# Substitutions in a minibinder against PurQ

The target is the PurQ subunit of phosphoribosylformylglycinamidine synthase from Chelativorans sp., and the binder is a three-helix protein of 76 residues.

Target sequence: MKSAVIQLPGLNRDRDMIAALTKISGQAPVTVWQTETELPEVDLIVIPGGFSYGDYLRCGAIAARMPVMKAVAEKAAKGVLVIGVCNGFQILLEAGLLPGALMRNASLKFVCREVKLQVANANTAFTRAYAPGQIIRCPVAHHDGNFFAAPETLARIEGEGQVAFRYAEGTNPNGSINDIAGIVNGAGNVLGLMPHPENLVEAAHGGTDGRALFESVLGRAA

Starting binder: PYPKLTDPKDRRDARTLVETADEALAADGGRDAEKDFLRRFLIALLGESDEDLDDLNAEYERRLPSFLAARIERNQ

Binder helices 1 and 2 cover a largely hydrophobic patch. Binder L17 nestles among target P9, Y53, C59, I62 and A63, flanked by the binder's T20, A21, L38 and L42. From helix 3, R71 and R74 form salt bridges with target E94, while N75 in the binder's tail hydrogen-bonds to the target backbone.

All structures and effects here come from computation, with no experimental measurement. Each candidate is built from and compared with the reference, the best design so far.

## D13S

D13S is expected to leave affinity about unchanged. In helix 1, serine still touches target P9 but lacks aspartate's hydrogen bond to the target's G10 backbone. A new bond from binder D10 to target S52 may compensate. The starting design remains the reference.

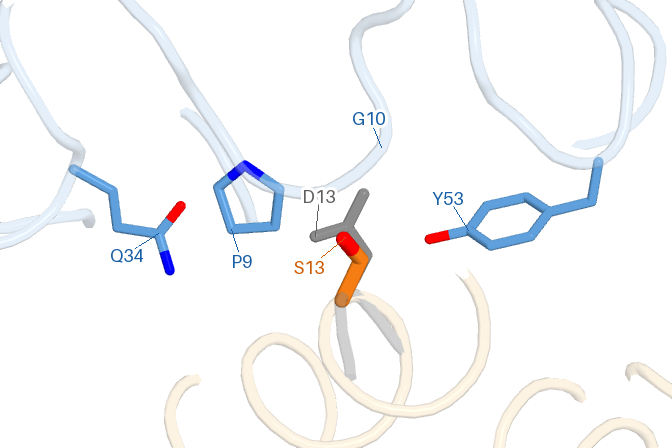
D13S, with the old side chain in gray, the new in orange, and target P9, G10, Q34 and Y53 in blue. These views use one predicted model apiece and draw its polar contacts as dashes; some don't hold up in repeat predictions, and the text doesn't count them.

## T20D, A21E and Q76T

This candidate, with T20D, A21E and Q76T, is predicted to bind far worse and is dropped. It cannot be placed reliably, so its contacts are unknown. Binder T20 and A21 both lie against target I62 in the reference, and burying carboxylates there is plausibly costly, though no substitution is isolated.

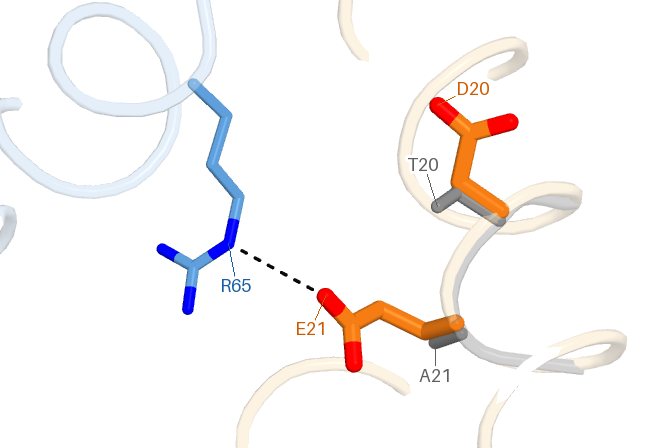
T20D and A21E near target R65, with the old binder overlaid on the new pose.

## I72V, R74D and Q76N

Combining I72V, R74D and Q76N is expected neither to help nor to hurt. Valine retains the contact with target F148, aspartate gives up a salt bridge to target E94, and the terminal residue trades hydrogen bonds with target T153 and R156 for one with E152. This end seems adaptable, but the reference stands.

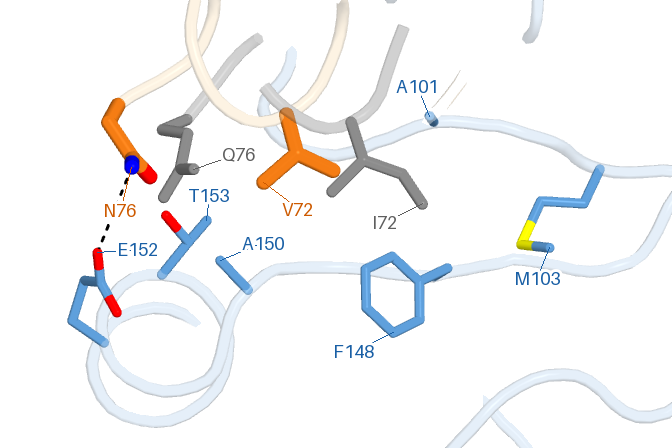
Q76N and I72V beside target F148, A150, E152 and T153.

## T20V and E48D

T20V with E48D is expected to reduce affinity, so neither is kept. Valine meets target I62, R65 and M66 just as threonine does, and binder loop position 48 has no lasting target partner either way. These local contacts do not explain the decline.

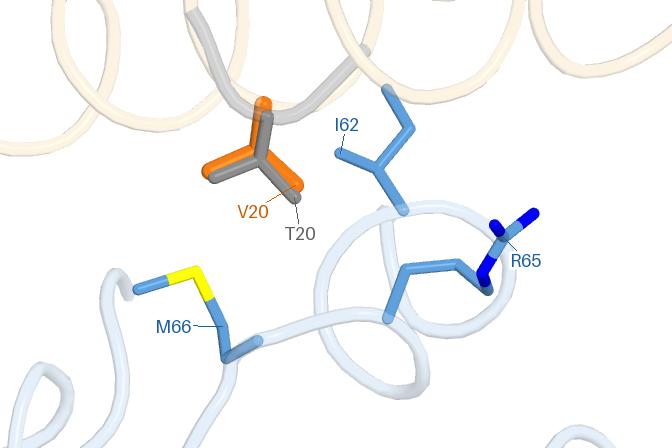
T20V against target I62, R65 and M66.

## T16E, L38H and N75F

Together, T16E, L38H and N75F are expected to hurt greatly, and are discarded. No dependable complex emerges. Histidine brings polarity to a site facing target L57 and I62, and phenylalanine cannot reproduce asparagine's side-chain bonds to the target backbone. Either could contribute, as could the new charge near target P9 and M66.

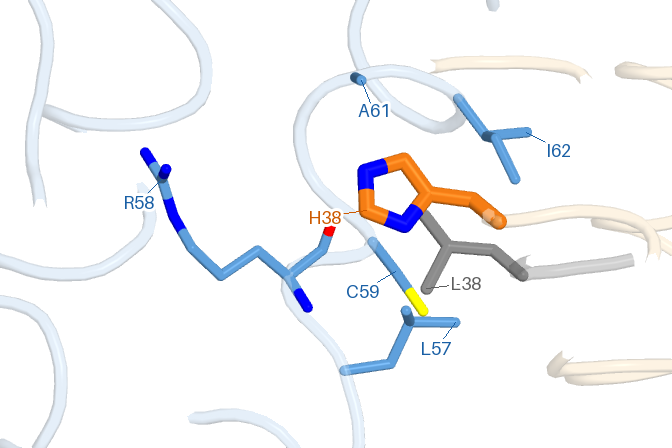
L38H among target L57, R58, C59, A61 and I62.

## N57A

N57A is expected to enhance affinity, and the candidate becomes the reference. Neither side chain consistently reaches the target, so contacts offer no explanation. Alanine favors helices much more than asparagine does and may stabilize binder helix 3.

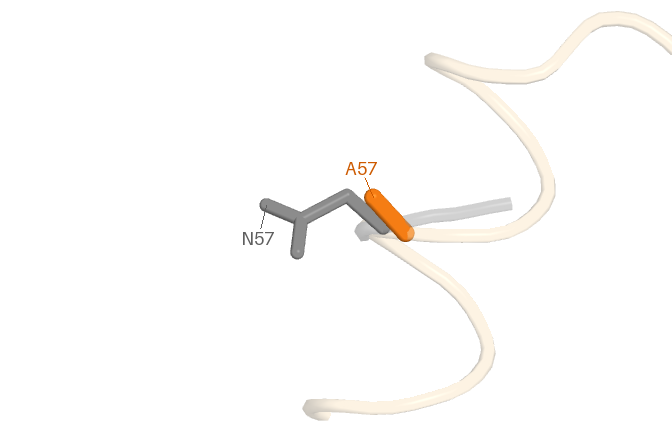
N57A, with no target residue near enough to draw.

## L68E and N75Q

With L68E and N75Q, the design is predicted to bind slightly better, and both carry forward. Glutamate preserves leucine's contact with target M103 and adds a hydrogen bond to the target's R104 backbone. Glutamine rests against target G100, losing asparagine's backbone bonds. The gain at binder position 68 may outweigh that loss, but the effects are not separated.

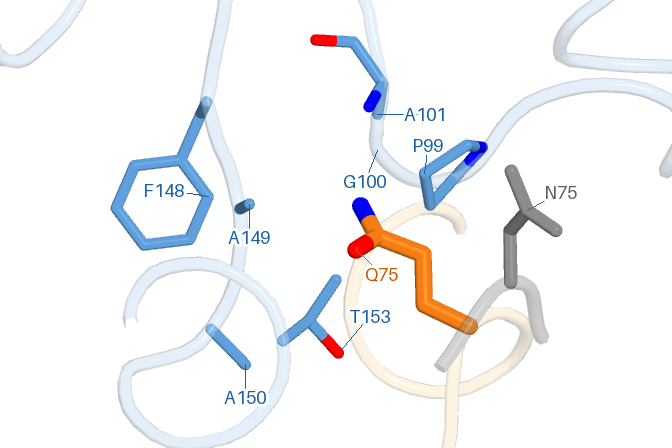
N75Q near target P99, G100, A101 and F148.

## K9L, T20W and R39I

The combination of K9L, T20W and R39I is expected to hurt and is set aside. Binder positions 9 and 39 are marginal to the interface. Tryptophan leaves threonine's target partners I62 and R65 to lie on M66 and P67, while binder A21 and L38 also lose target I62. The ring may be too bulky here.

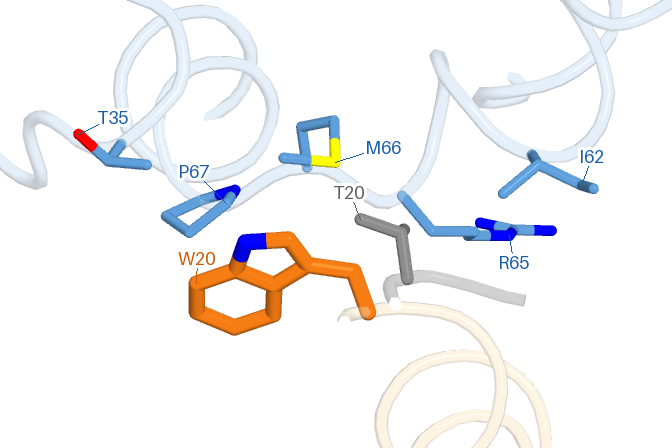
T20W with target I62, R65, M66 and P67.

## T20V

Alone, T20V is predicted to bind about as well as the reference, which stays. Valine resembles threonine in shape and keeps target I62, R65 and M66, so the hydroxyl seems dispensable. This casts suspicion on E48D in the earlier pair, although the reference has since changed.

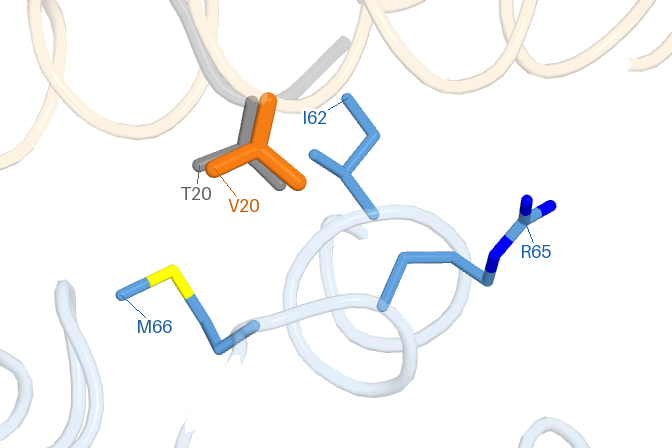
T20V beside target I62, R65 and M66.

## L38Y and Q76M

L38Y and Q76M are expected to reduce affinity and are not retained. In helix 2, tyrosine keeps target L57 and R58 but exchanges I62 for A61, perhaps fitting the hydrophobic patch less well than leucine. Methionine loses the tail's contact with target A150, so either substitution could be responsible.

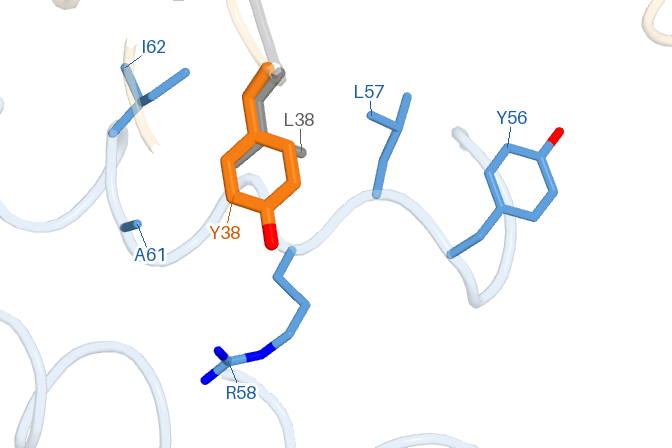
L38Y among target L57, R58, A61 and I62.

## Y2F

Y2F makes little difference to predicted affinity and is not adopted. Both rings lie against target Y56, suggesting that this binder loop position can do without its hydroxyl.

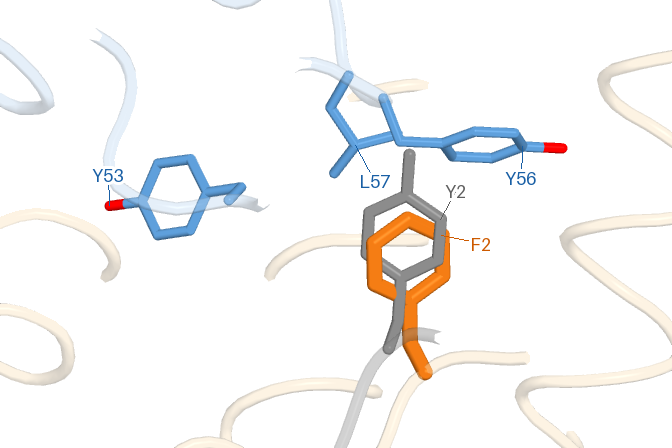
Y2F near target Y53, Y56 and L57.

## A21Y

The A21Y candidate is predicted to bind worse, so alanine stays. Its methyl group sits against target I62, which tyrosine only grazes. Binder T20 also loses target I62 and R65, and binder T16 loses target M66. The larger side chain probably wedges helix 1 away from the surface.

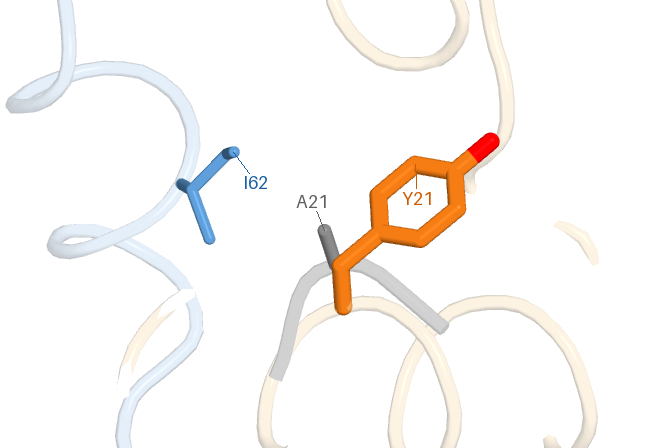
A21Y next to target I62.

## Y2F and T16I

Pairing Y2F with T16I is expected to have little effect, and the reference holds. Phenylalanine again keeps target Y56, while isoleucine retains target M66 but loses P9. New contacts elsewhere, including binder Y60 with target L57, may balance this.

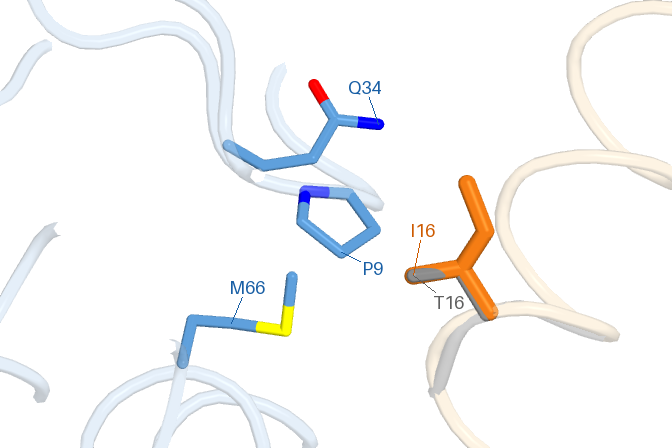
T16I with target P9, Q34 and M66.

## D10N

Predicted affinity stays about level with D10N, which is not carried forward. This helix 1 position hydrogen-bonds to target Y53 through its own backbone, and the bond survives removal of the side chain's charge.

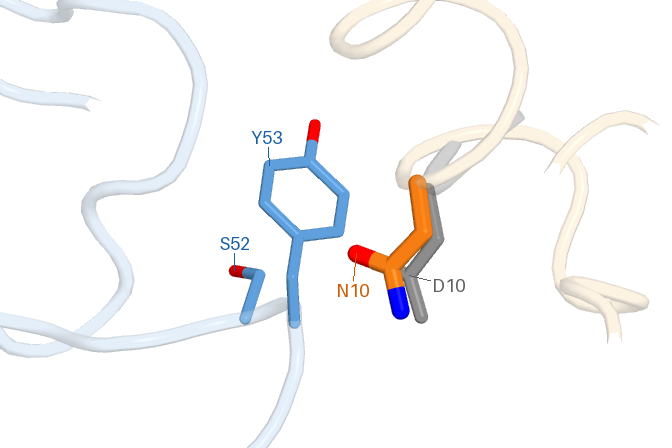
D10N beside target S52 and Y53.

## K35L, F41W and R71K

K35L, F41W and R71K together are expected to be roughly neutral, leaving the reference unchanged. Leucine removes a positive charge near target R65 and meets I62, while tryptophan extends from target L57 to Y56. Lysine gains a salt bridge to target E94 but loses arginine's bond to the L102 backbone. Gains and losses may cancel.

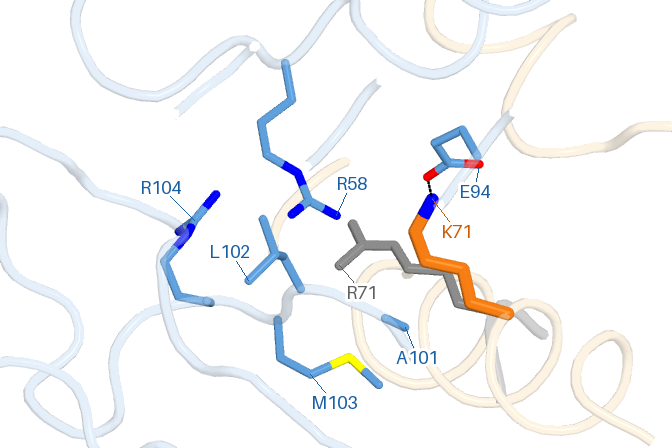
R71K among target R58, E94, A101 and L102.

## E23R, K35R and Q75N

E23R, K35R and Q75N are expected to help slightly, giving a new reference. The restored asparagine regains hydrogen bonds to the backbone of target L93, L98 and G100. Binder R35 remains near the like-charged target R65, but now touches target I62 and bonds to the A61 backbone. Binder R23 merely brushes target P67. No one substitution can be credited.

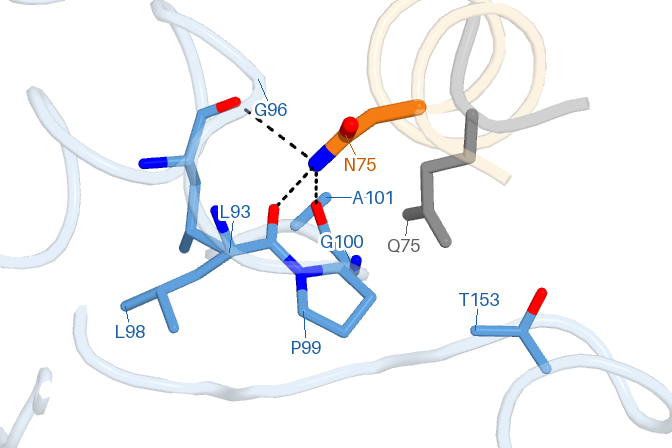
Q75N beside target L93, L98 and G100.

## Y2I, L5V and L64Y

With Y2I, L5V and L64Y, the candidate is predicted to bind far worse and is rejected. Its placement is too uncertain to assign contacts. In the reference, binder Y2 and L5 both cover target Y53, and binder L64 meets target R104. Shrinking the first two or enlarging the third could disturb that fit.

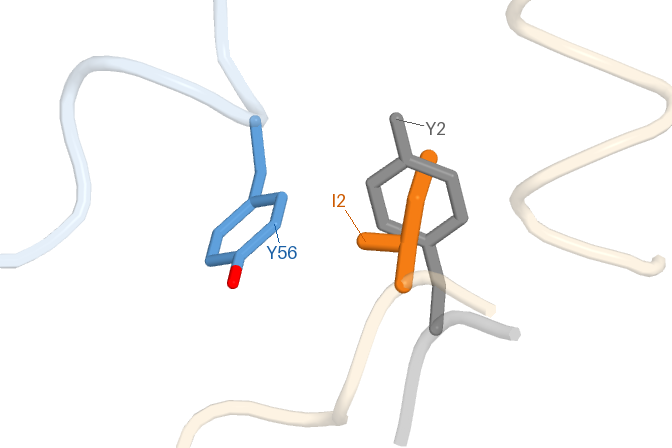
Y2I near target Y56, with the old binder superimposed on the new pose.

## The final design and what PurQ favors

The best design carries E23R, K35R, N57A and L68E. It is predicted to bind far better than the start, with a confidently modelled interface.

Final binder: PYPKLTDPKDRRDARTLVETADRALAADGGRDAERDFLRRFLIALLGESDEDLDDLAAEYERRLPSFEAARIERNQ

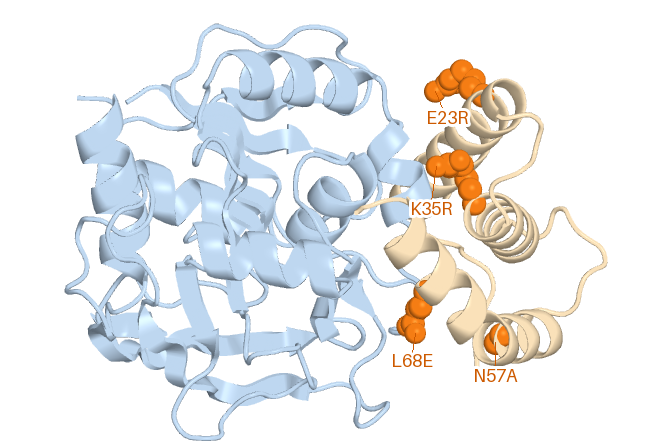
The final complex, with the target pale blue, the binder pale orange and side chains that differ from the start as orange spheres.

The predictions favor close hydrophobic coverage of target Y53, L57, C59 and I62, supplied by binder L17, L38, F41 and L42, with Y2 and L5 alongside. Near target I62, they favor alanine at binder position 21, threonine or valine at 20, and leucine at 38. Every candidate with a ring or an acid at these three positions is predicted to bind worse, though only A21Y isolates such a change.

Around this core, the favored design reaches the target backbone through the polar side chains of binder R35, E68 and N75, and has helix-friendly alanine at position 57. Binder positions 10, 13, 72 and 74 appear tolerant of the substitutions tried. Above all, the predictions favor avoiding bulk or buried negative charge against target I62.